# Shaping a helical minibinder against a phage head-tail joining protein

The target is a protein from Planctopirus that contains a phage head-tail joining domain, and the sequence used here may represent only one domain of it. The site lies along its N-terminal helix and takes in neighbouring loops and strands.

Target sequence: MDMSDSISAALHTMKLINGATVIYRRGNQSVELVGVRGQSKQRGYNADGLEITWQSHEWTFHSDELELAGTVITPTRGDTIEETIDGQLRVYAVTHLNPAQQPYEWEDFRGLVTRIHNVLQSVT

The binder was a 69-residue miniprotein with two helices.

Starting sequence: SEDDEEEIEELRVLMRFLRRTKRPLGPYIRKLEKSGSPKDAKKIKEFRKTYKELKKTLKEYQKEVDKLQ

Co-folded model of the target and the binder:
């Protein structure tokens, strides 16, 4: 049994239940996608060396749908995800959880499902 | 072993993702059944199949985790 195929199929189901249509944008390039929002628990240490925890906002997509100008891309800082709810535009900035890590993770070993770390930047 | 511990963690991450999918699916199927629309009959059948497959897969992965511990 292929675990990556199971994750990819599960994401398809999650999109049908709780999917949101968003615009993924990099500069003047964009693509309309259906994504699933979520949270992940994060751990870190403050300046005093004490362990802290928080919830990171996540957008999850099929990796091959992250395509700009005909090329499948990986998320980077500077990209945004835009969602319109009741006439209000929400812009989420793709962000690193820490400077040594990329702003996304694969949910599976083949990289079929990409989970993107982000923060709500604006609501207009 | 370290290889076994890595595989266990991989299985646990996968199982957590599948549970995230399965948890809202039951209530969603019940919502569709309650509406009673004939347009949803095929969709309900497909989602019930998916629910059973998720449940079976989660059981299989739990057995694999148990075997490695």
């Amino acid at each position: 049994m292929d675990m990556s195929d199971s994750i990819s199929a599960a994401l398809h189901t999650m999109k049908l239940i709780n999917g949101a249509t968003v615009i993924y944008r990099r500069g003047n390039q964009s693509v309309e996608l259906v994504g699933v929002r979520g949270q992940s628990k994060q751990r870190g240490y403050n300046a005093d060396g004490l362990e802290i925890t928080w919830q990171s906002h996540e957008w999850t997509f099929h990796s091959d749908e992250l395509e700009l100008a005909g090329t499948v891309i990986t998320p980077t800082r500077g990209d945004t995800i835009e969602e319109t709810i009741d006439g209000q535009l929400r812009v989420y900035a793709v962000t690193h959880l820490n400077p040594a890590q990329q702003p996304y993770e694969w949910e599976d070993f083949r990289g079929l499902v990409t989970r993107i770390h982000n923060v709500l930047q604006s609501v207009t | 072993s370290e290889d076994d511990e890595e595989e266990i963690e991989e299985l646990r991450v996968l199982m957590r993702f599948l549970r995230r999918t399965k948890r809202p699916l039951g209530p969603y199927i019940r919502k569709l059944e309650k509406s009673g629309s004939p347009k949803d009959a095929k969709k309900i059948k497909e989602f019930r199949k998916t629910y059973k497959e998720l449940k079976k897969t989660l059981k299989e992965y739990q057995k694999e985790v148990d075997k490695l511990q």

Every structure and binding outcome described here was predicted by computer, not measured. Each design was made from, and compared with, the best sequence so far, called the parent sequence. Edits always refer to the binder.

## The two binder helices

The starting sequence had no reliable predicted placement on the target, so none of its residues could be assigned a contact. The first design, E10D/F47Y, shortened an acidic side chain in helix 1 and added a hydroxyl to an aromatic ring in helix 2. It came out behind in the prediction. Its position remained uncertain, leaving no contacts to explain the decline.

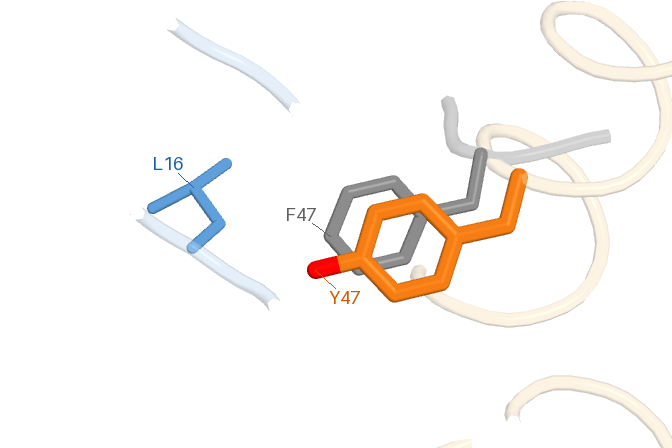
The F47Y edit and target Leu16, with the old side chain in gray, the new one in orange and the target residue in blue. Dashes in these pictures mark polar contacts in a single prediction; the text goes by what most predictions agree on, which may be fewer bonds.

E10Q/F47V changed the same two positions, removing the charge of Glu10 and exchanging the ring of Phe47 for a small branched group. Predicted binding was about the same. The binder still had no settled position, and the parent sequence was kept.

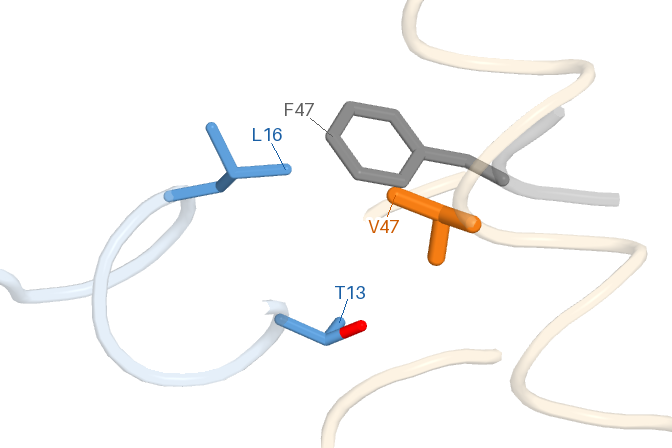
The F47V edit with target Thr13 and Leu16.

R20S/L25F replaced a long basic side chain with a short polar one and a leucine with an aromatic residue, both in helix 1. The modelled interaction got weaker. Without a dependable complex, the loss could not be traced to either edit.

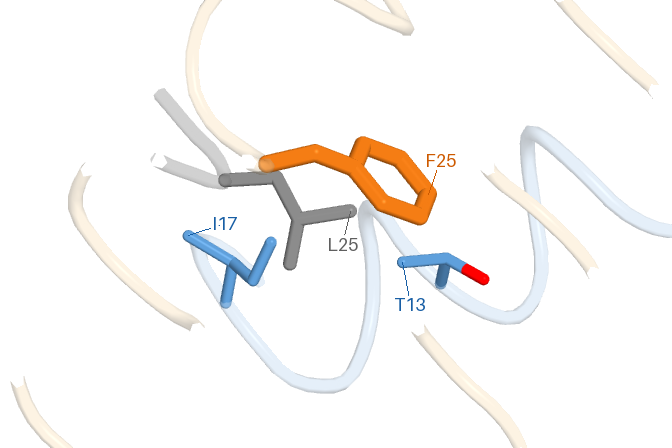
The L25F edit with target Thr13 and Ile17.

F17L, also in helix 1, kept a hydrophobic side chain but gave up the ring. This design came out behind in the prediction and again lacked a trustworthy placement. Leucine offers less surface than phenylalanine, which may have mattered, though no contacts were available to show it.

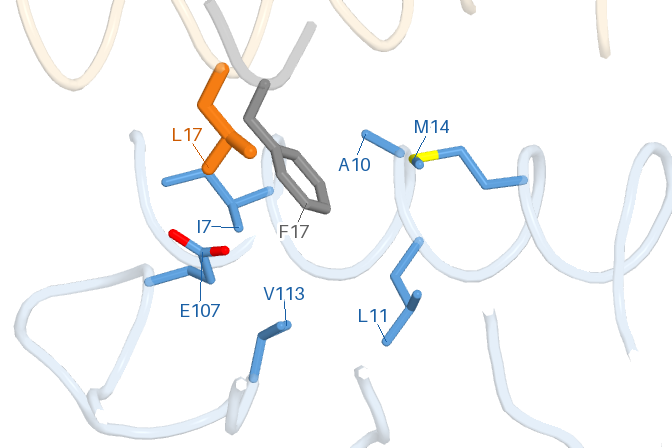
The F17L edit with target Ile7, Ala10, Leu11, Met14, Glu107 and Val113.

T57E replaced a short, branched residue in helix 2, which had no assignable partner, with a longer acidic one. Predicted binding was far stronger, and this became the parent sequence. The binder now took up a defined position, in which Glu57 formed a hydrogen bond with target Ser6. Glutamate reaches farther than threonine and is a good hydrogen-bond acceptor, so it plausibly helped to locate the binder at the start of the target helix. Its greater preference for helices may also have contributed.

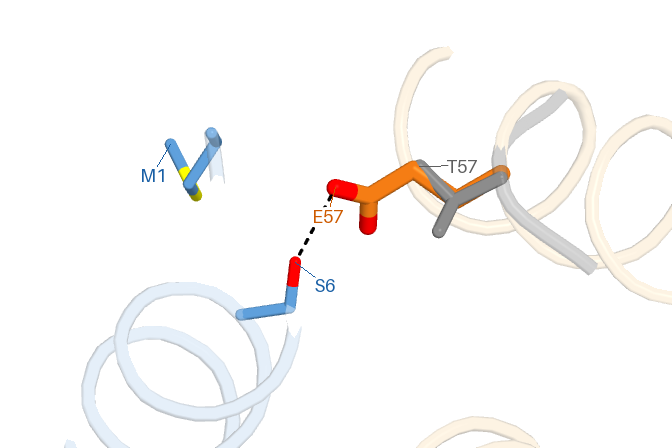
The T57E edit with target Met1 and Ser6.

K59R exchanged one basic residue for another at a nearby position that made no consistent contact with the target. The prediction was essentially unchanged, and the edit was not retained. Arg59 found no lasting partner either, as would be expected of a side chain outside the interface.

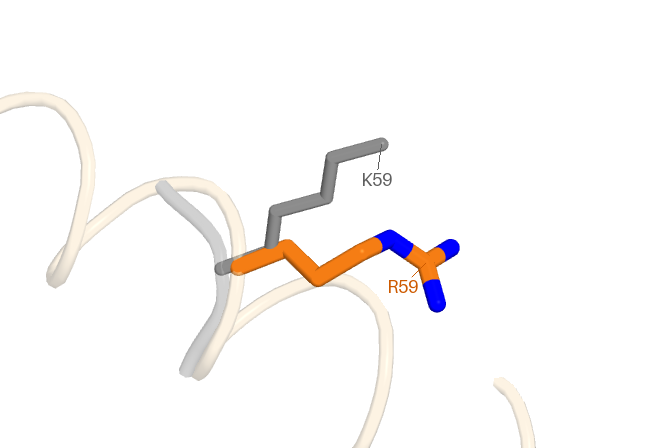
The K59R edit, with no target residue near enough to be drawn.

## Along the target's N-terminal helix

L18N put a short amide in place of a helix 1 leucine that only grazed target Ser6 and Ala10. The modelled interaction got much weaker. Asn18 made no persistent contact, and binder Thr21 lost its packing against target Ala10. The drop was large for so peripheral a residue. Asparagine is a poor helix former, so it may have disturbed the local shape of helix 1 and the seating of its neighbours.

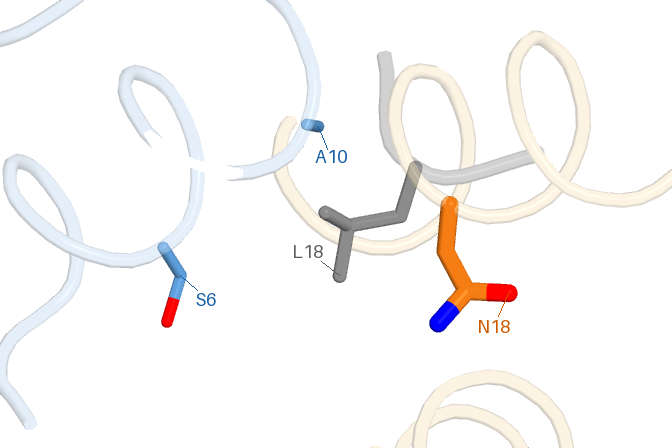
The L18N edit with target Ser6 and Ala10.

P24M/Y28H altered two residues farther along helix 1, both of which rested against target Ile17. The design came out ahead in the prediction and became the parent sequence. His28 kept the contact with Ile17, while Met24 reached both Ile17 and target Met14. Contacts also appeared at the other end of the helix: binder Glu9 and Val13 packed against target Phe109, and binder Glu10 formed a salt bridge with target Arg110.

Methionine is flexible and nonpolar, a reasonable match for this hydrophobic patch, and removing proline restores a backbone hydrogen-bond donor. The distant contacts suggested that the whole helix had settled differently, although the shares of the two edits could not be separated.

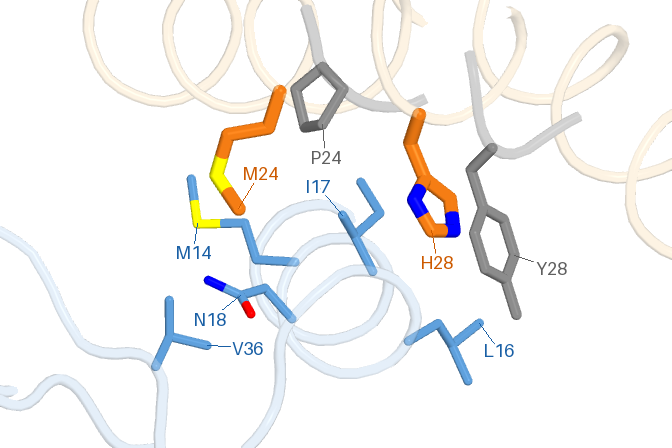
The P24M/Y28H edits with target Met14, Leu16, Ile17, Asn18 and Val36.

## The Phe109 loop and the helix beside it

E9A trimmed the binder glutamate that lay against target Phe109. Predicted binding held level, so the parent sequence stayed. Ala9 still touched the ring, which suggested that the contact needed only the part of the side chain nearest the backbone.

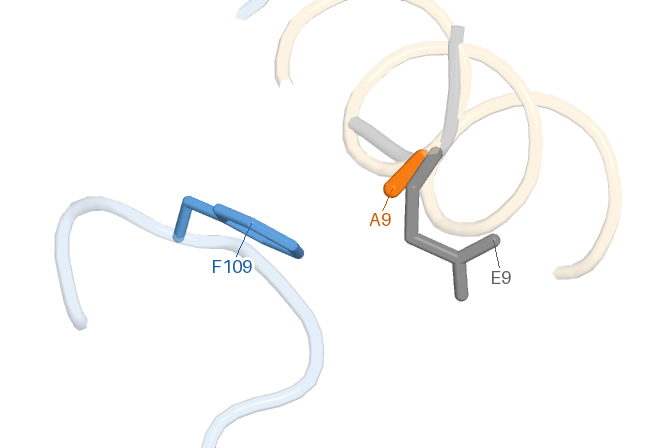
The E9A edit with target Phe109.

L18I/M24V introduced two β-branched residues, whose side chains fork right beside the backbone. Binder Leu18 had packed against target Ser6, and Met24 against target Met14 and Ile17. This design came out far behind in the prediction. Val24 kept both partners, but Ile18 only brushed Ser6. Binder Glu10 lost its contact with target Met3 and its salt bridge to Arg110, and binder Phe17 lost touch with target Met14. Branching of this kind is awkward in a helix, and either edit or both may have shifted helix 1 on the target.

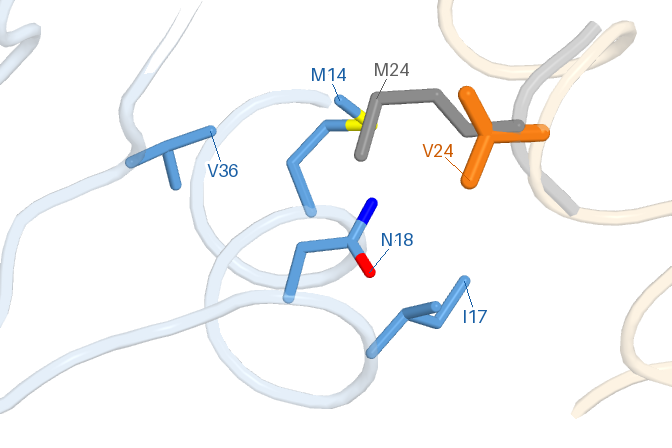
The M24V edit with target Met14, Ile17, Asn18 and Val36.

E10A/V13L changed two residues facing the loop. Binder Glu10 had packed against target Met3 and Phe109 and paired with Arg110, while binder Val13 touched Phe109. The modelled interaction got stronger, and both edits entered the parent sequence.

Binder Ala10 retained the packing but could not form the salt bridge, and binder Leu13 reached target Asp108 as well as Phe109. In addition, binder Glu6 met Phe109 and binder Leu14 met target Ser6. A small residue beside a longer hydrophobic one may have fitted the exposed ring more closely, and both favor a helix. Whichever edit mattered more, the pair outweighed the loss of the salt bridge.

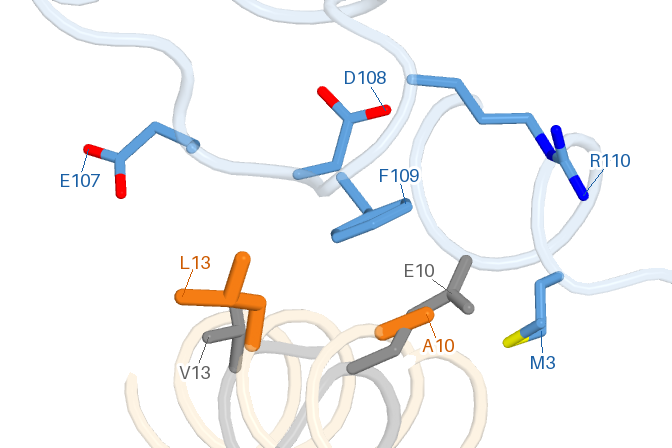
The E10A/V13L edits with target Met3, Glu107, Asp108, Phe109 and Arg110.

## The ends and middle of the binding face

E7W/L25K placed a bulky ring at binder position 7, where glutamate had skimmed target Met3, and a charge at position 25, where leucine had packed against target Thr13 and Ile17. Predicted binding was far weaker, and the binder could no longer be placed reliably. Lysine against a largely nonpolar patch was a plausible cause, since burying a charge without a partner is costly, but the tryptophan may also have interfered.

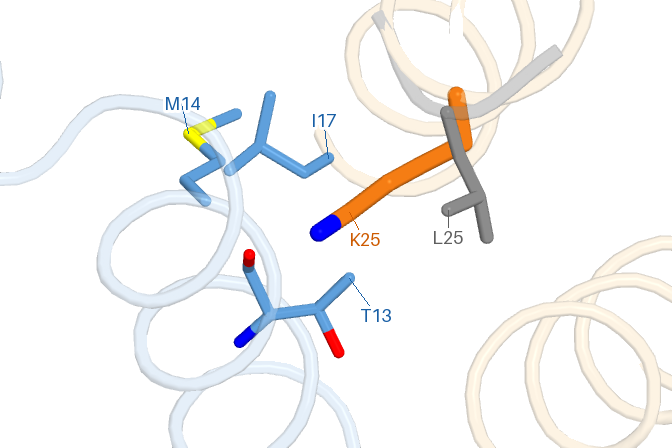
The L25K edit, overlaid on the parent sequence's pose, with target Thr13, Met14 and Ile17.

K67R changed a lysine near the end of helix 2 that had no stable contact with the target. The design came out about even in the prediction and was set aside. Arg67 likewise stayed clear of the target, so the exchange had little to act on.

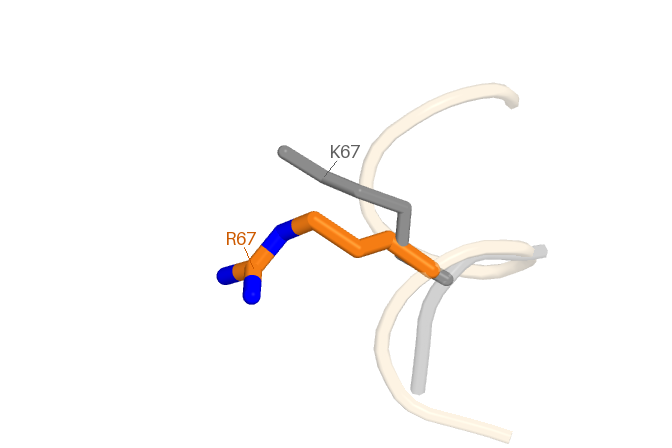
The K67R edit, with no target residue within drawing range.

T21I replaced a binder threonine nestled among target Ala10, Thr13 and Met14 with a larger, wholly nonpolar residue. The modelled interaction became much weaker. Ile21 touched the same residues, and binder Phe47 even gained a contact with target Ile17, so the contacts alone did not explain the result. One possibility was that the space suited threonine closely and the extra bulk strained the fit.

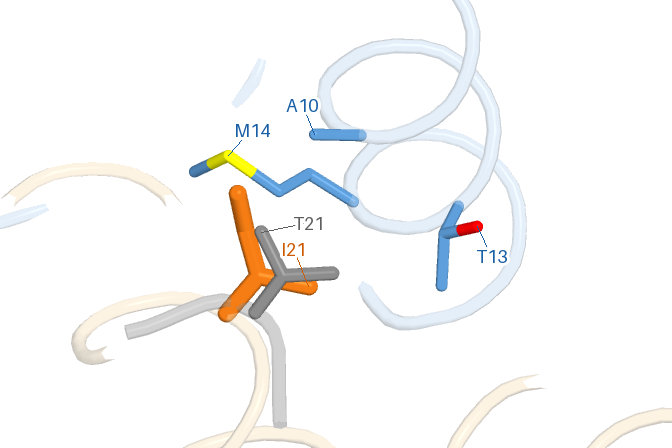
The T21I edit with target Ala10, Thr13 and Met14.

## Around target Met14, Glu107 and Ser6

R20E/E57A reversed one charge and removed another. Binder Arg20 had packed against target Met14 and formed a salt bridge with Glu107, while lying close to the like charge of target Arg115. Binder Glu57 had touched target Met1 and hydrogen-bonded to Ser6. The design fell far behind in the prediction.

Glu20 made only a glancing contact with Met14, and Ala57 had no regular partner. Binder Glu6 and Glu9 also left target Phe109, and binder Phe17 left target Val113. Losing the bond to Ser6 was a likely contributor, given the earlier effect of T57E alone, and repulsion between Glu20 and target Glu107 may have added to it.

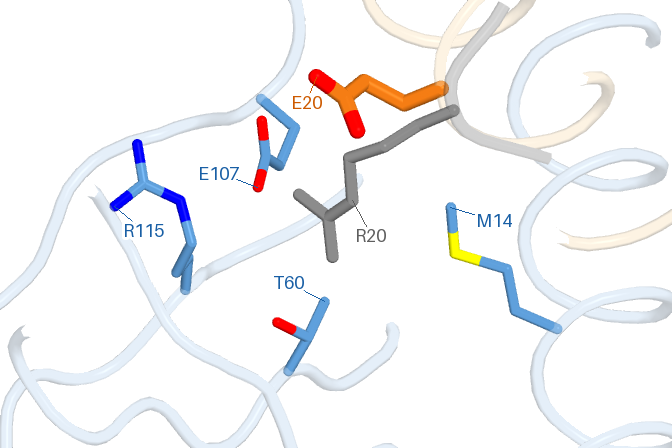
The R20E edit with target Met14, Thr60, Glu107 and Arg115.

L14A/R20Y shortened binder Leu14, which packed against target Met3, Ser6 and Ile7, and replaced the salt-bridging Arg20 with an uncharged ring. Predicted binding scarcely changed, and the parent sequence was retained. Ala14 still touched Met3 and Ile7, and Tyr20 packed against target Met14. Removing the arginine ended both the attraction to Glu107 and the repulsion from Arg115, effects that may have roughly cancelled.

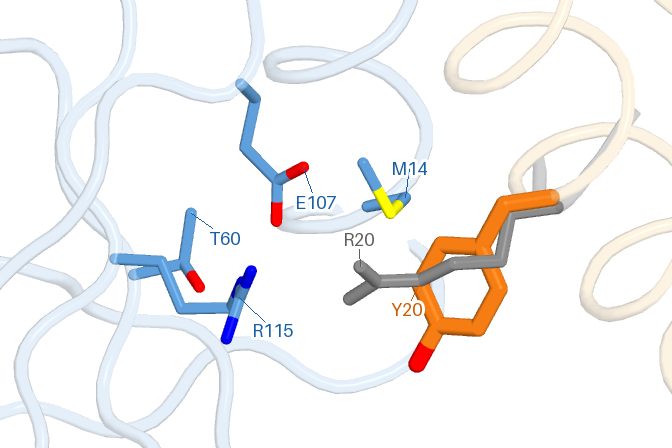
The R20Y edit with target Met14, Thr60, Glu107 and Arg115.

L18Q/R20L replaced binder Leu18, then in light contact with target Ser6 and Ala10, and again removed Arg20 from beside target Met14 and Glu107. The modelled interaction stayed about as strong, and neither edit was kept. Gln18 grazed Ser6 and Leu20 grazed Met14, while binder Arg16 took over the salt bridge to Glu107, perhaps compensating for the lost arginine.

Position 18 therefore did not appear to require a hydrophobic residue. Glutamine and leucine both sit comfortably in helices, whereas asparagine and isoleucine, present in the designs predicted to be much weaker, are less favorable there.

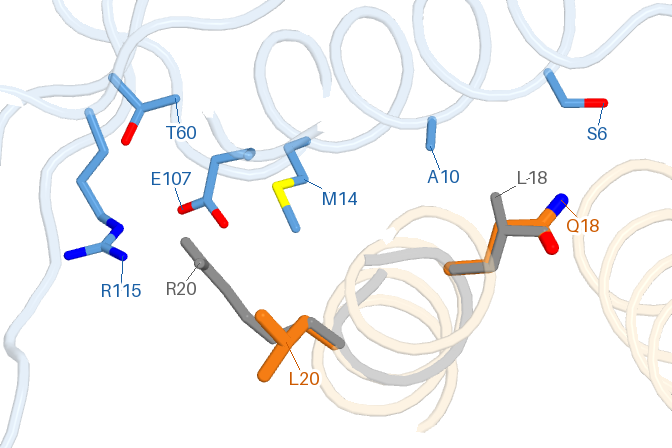
The L18Q/R20L edits with target Ser6, Ala10, Met14, Thr60, Glu107 and Arg115.

F17R/E57Y changed one residue in each helix. Binder Phe17 had lain among target Ile7, Ala10, Leu11, Met14, Glu107 and Val113, and binder Glu57 had engaged target Met1 and Ser6. Predicted binding was far weaker, with no dependable placement remaining. Arginine probably suited the mostly hydrophobic pocket poorly, and tyrosine may have been unable to reproduce the glutamate's hydrogen bond. Either edit could have been responsible.

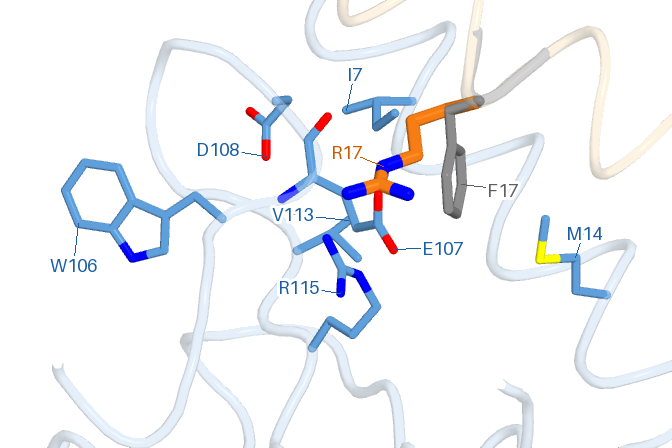
The F17R edit, overlaid on the parent sequence's pose, with target Ile7, Met14, Trp106, Glu107, Asp108, Val113 and Arg115.

## The assembled interface

The best design overall was the one that introduced E10A/V13L, and it carried E10A/V13L/P24M/Y28H/T57E relative to the start. It came out far ahead of the starting sequence in the prediction, with a confidently modelled interface.

Final sequence: SEDDEEEIEALRLLMRFLRRTKRMLGPHIRKLEKSGSPKDAKKIKEFRKTYKELKKELKEYQKEVDKLQ

Helix 1 supplied most of the contacts. Helix 2 lay alongside, with binder Phe47 against target Leu16, binder Thr50 against target Thr13, and binder Tyr61 packing on target Met3 and joining Glu57 in hydrogen bonding to target Ser6.

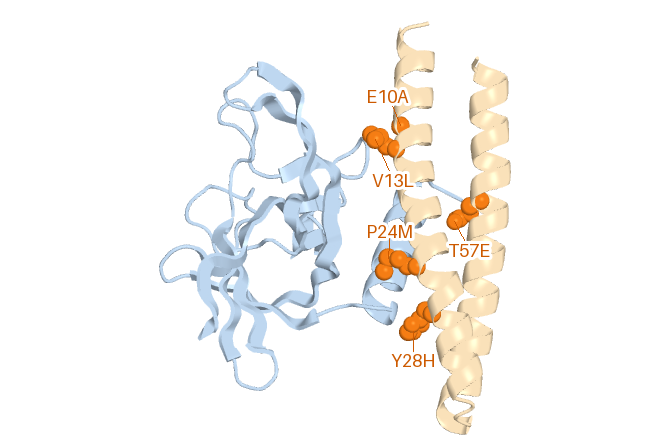
The final complex, with the target in pale blue, the binder in pale orange and side chains that differ from the start as orange spheres.

## What the target asks of a binder

The predictions favor a largely nonpolar helical face laid along the target's N-terminal helix. At its centre, they favor phenylalanine at binder position 17, in the pocket lined by target Ile7, Ala10, Leu11, Met14 and Val113, with a compact threonine at position 21. The clearest polar preference is glutamate at binder position 57, within reach of target Ser6.

At one end of the face, the favored combination is binder Met24, Leu25 and His28 around target Ile17. At the other, it is binder Ala10 and Leu13 against target Phe109. These preferences rest on paired edits and are best read as combinations. The salt bridges made by binder positions 10 and 20 appear dispensable, position 9 accepts alanine, and positions 59 and 67 take either lysine or arginine.

The predictions argue against extra bulk at binder position 21, asparagine at 18 and leucine at 17. With less certainty, because other edits accompanied them, they also disfavor β-branched residues at 18 and 24, positive charges at 17 and 25, an acid at 20, and replacement of the glutamate at 57.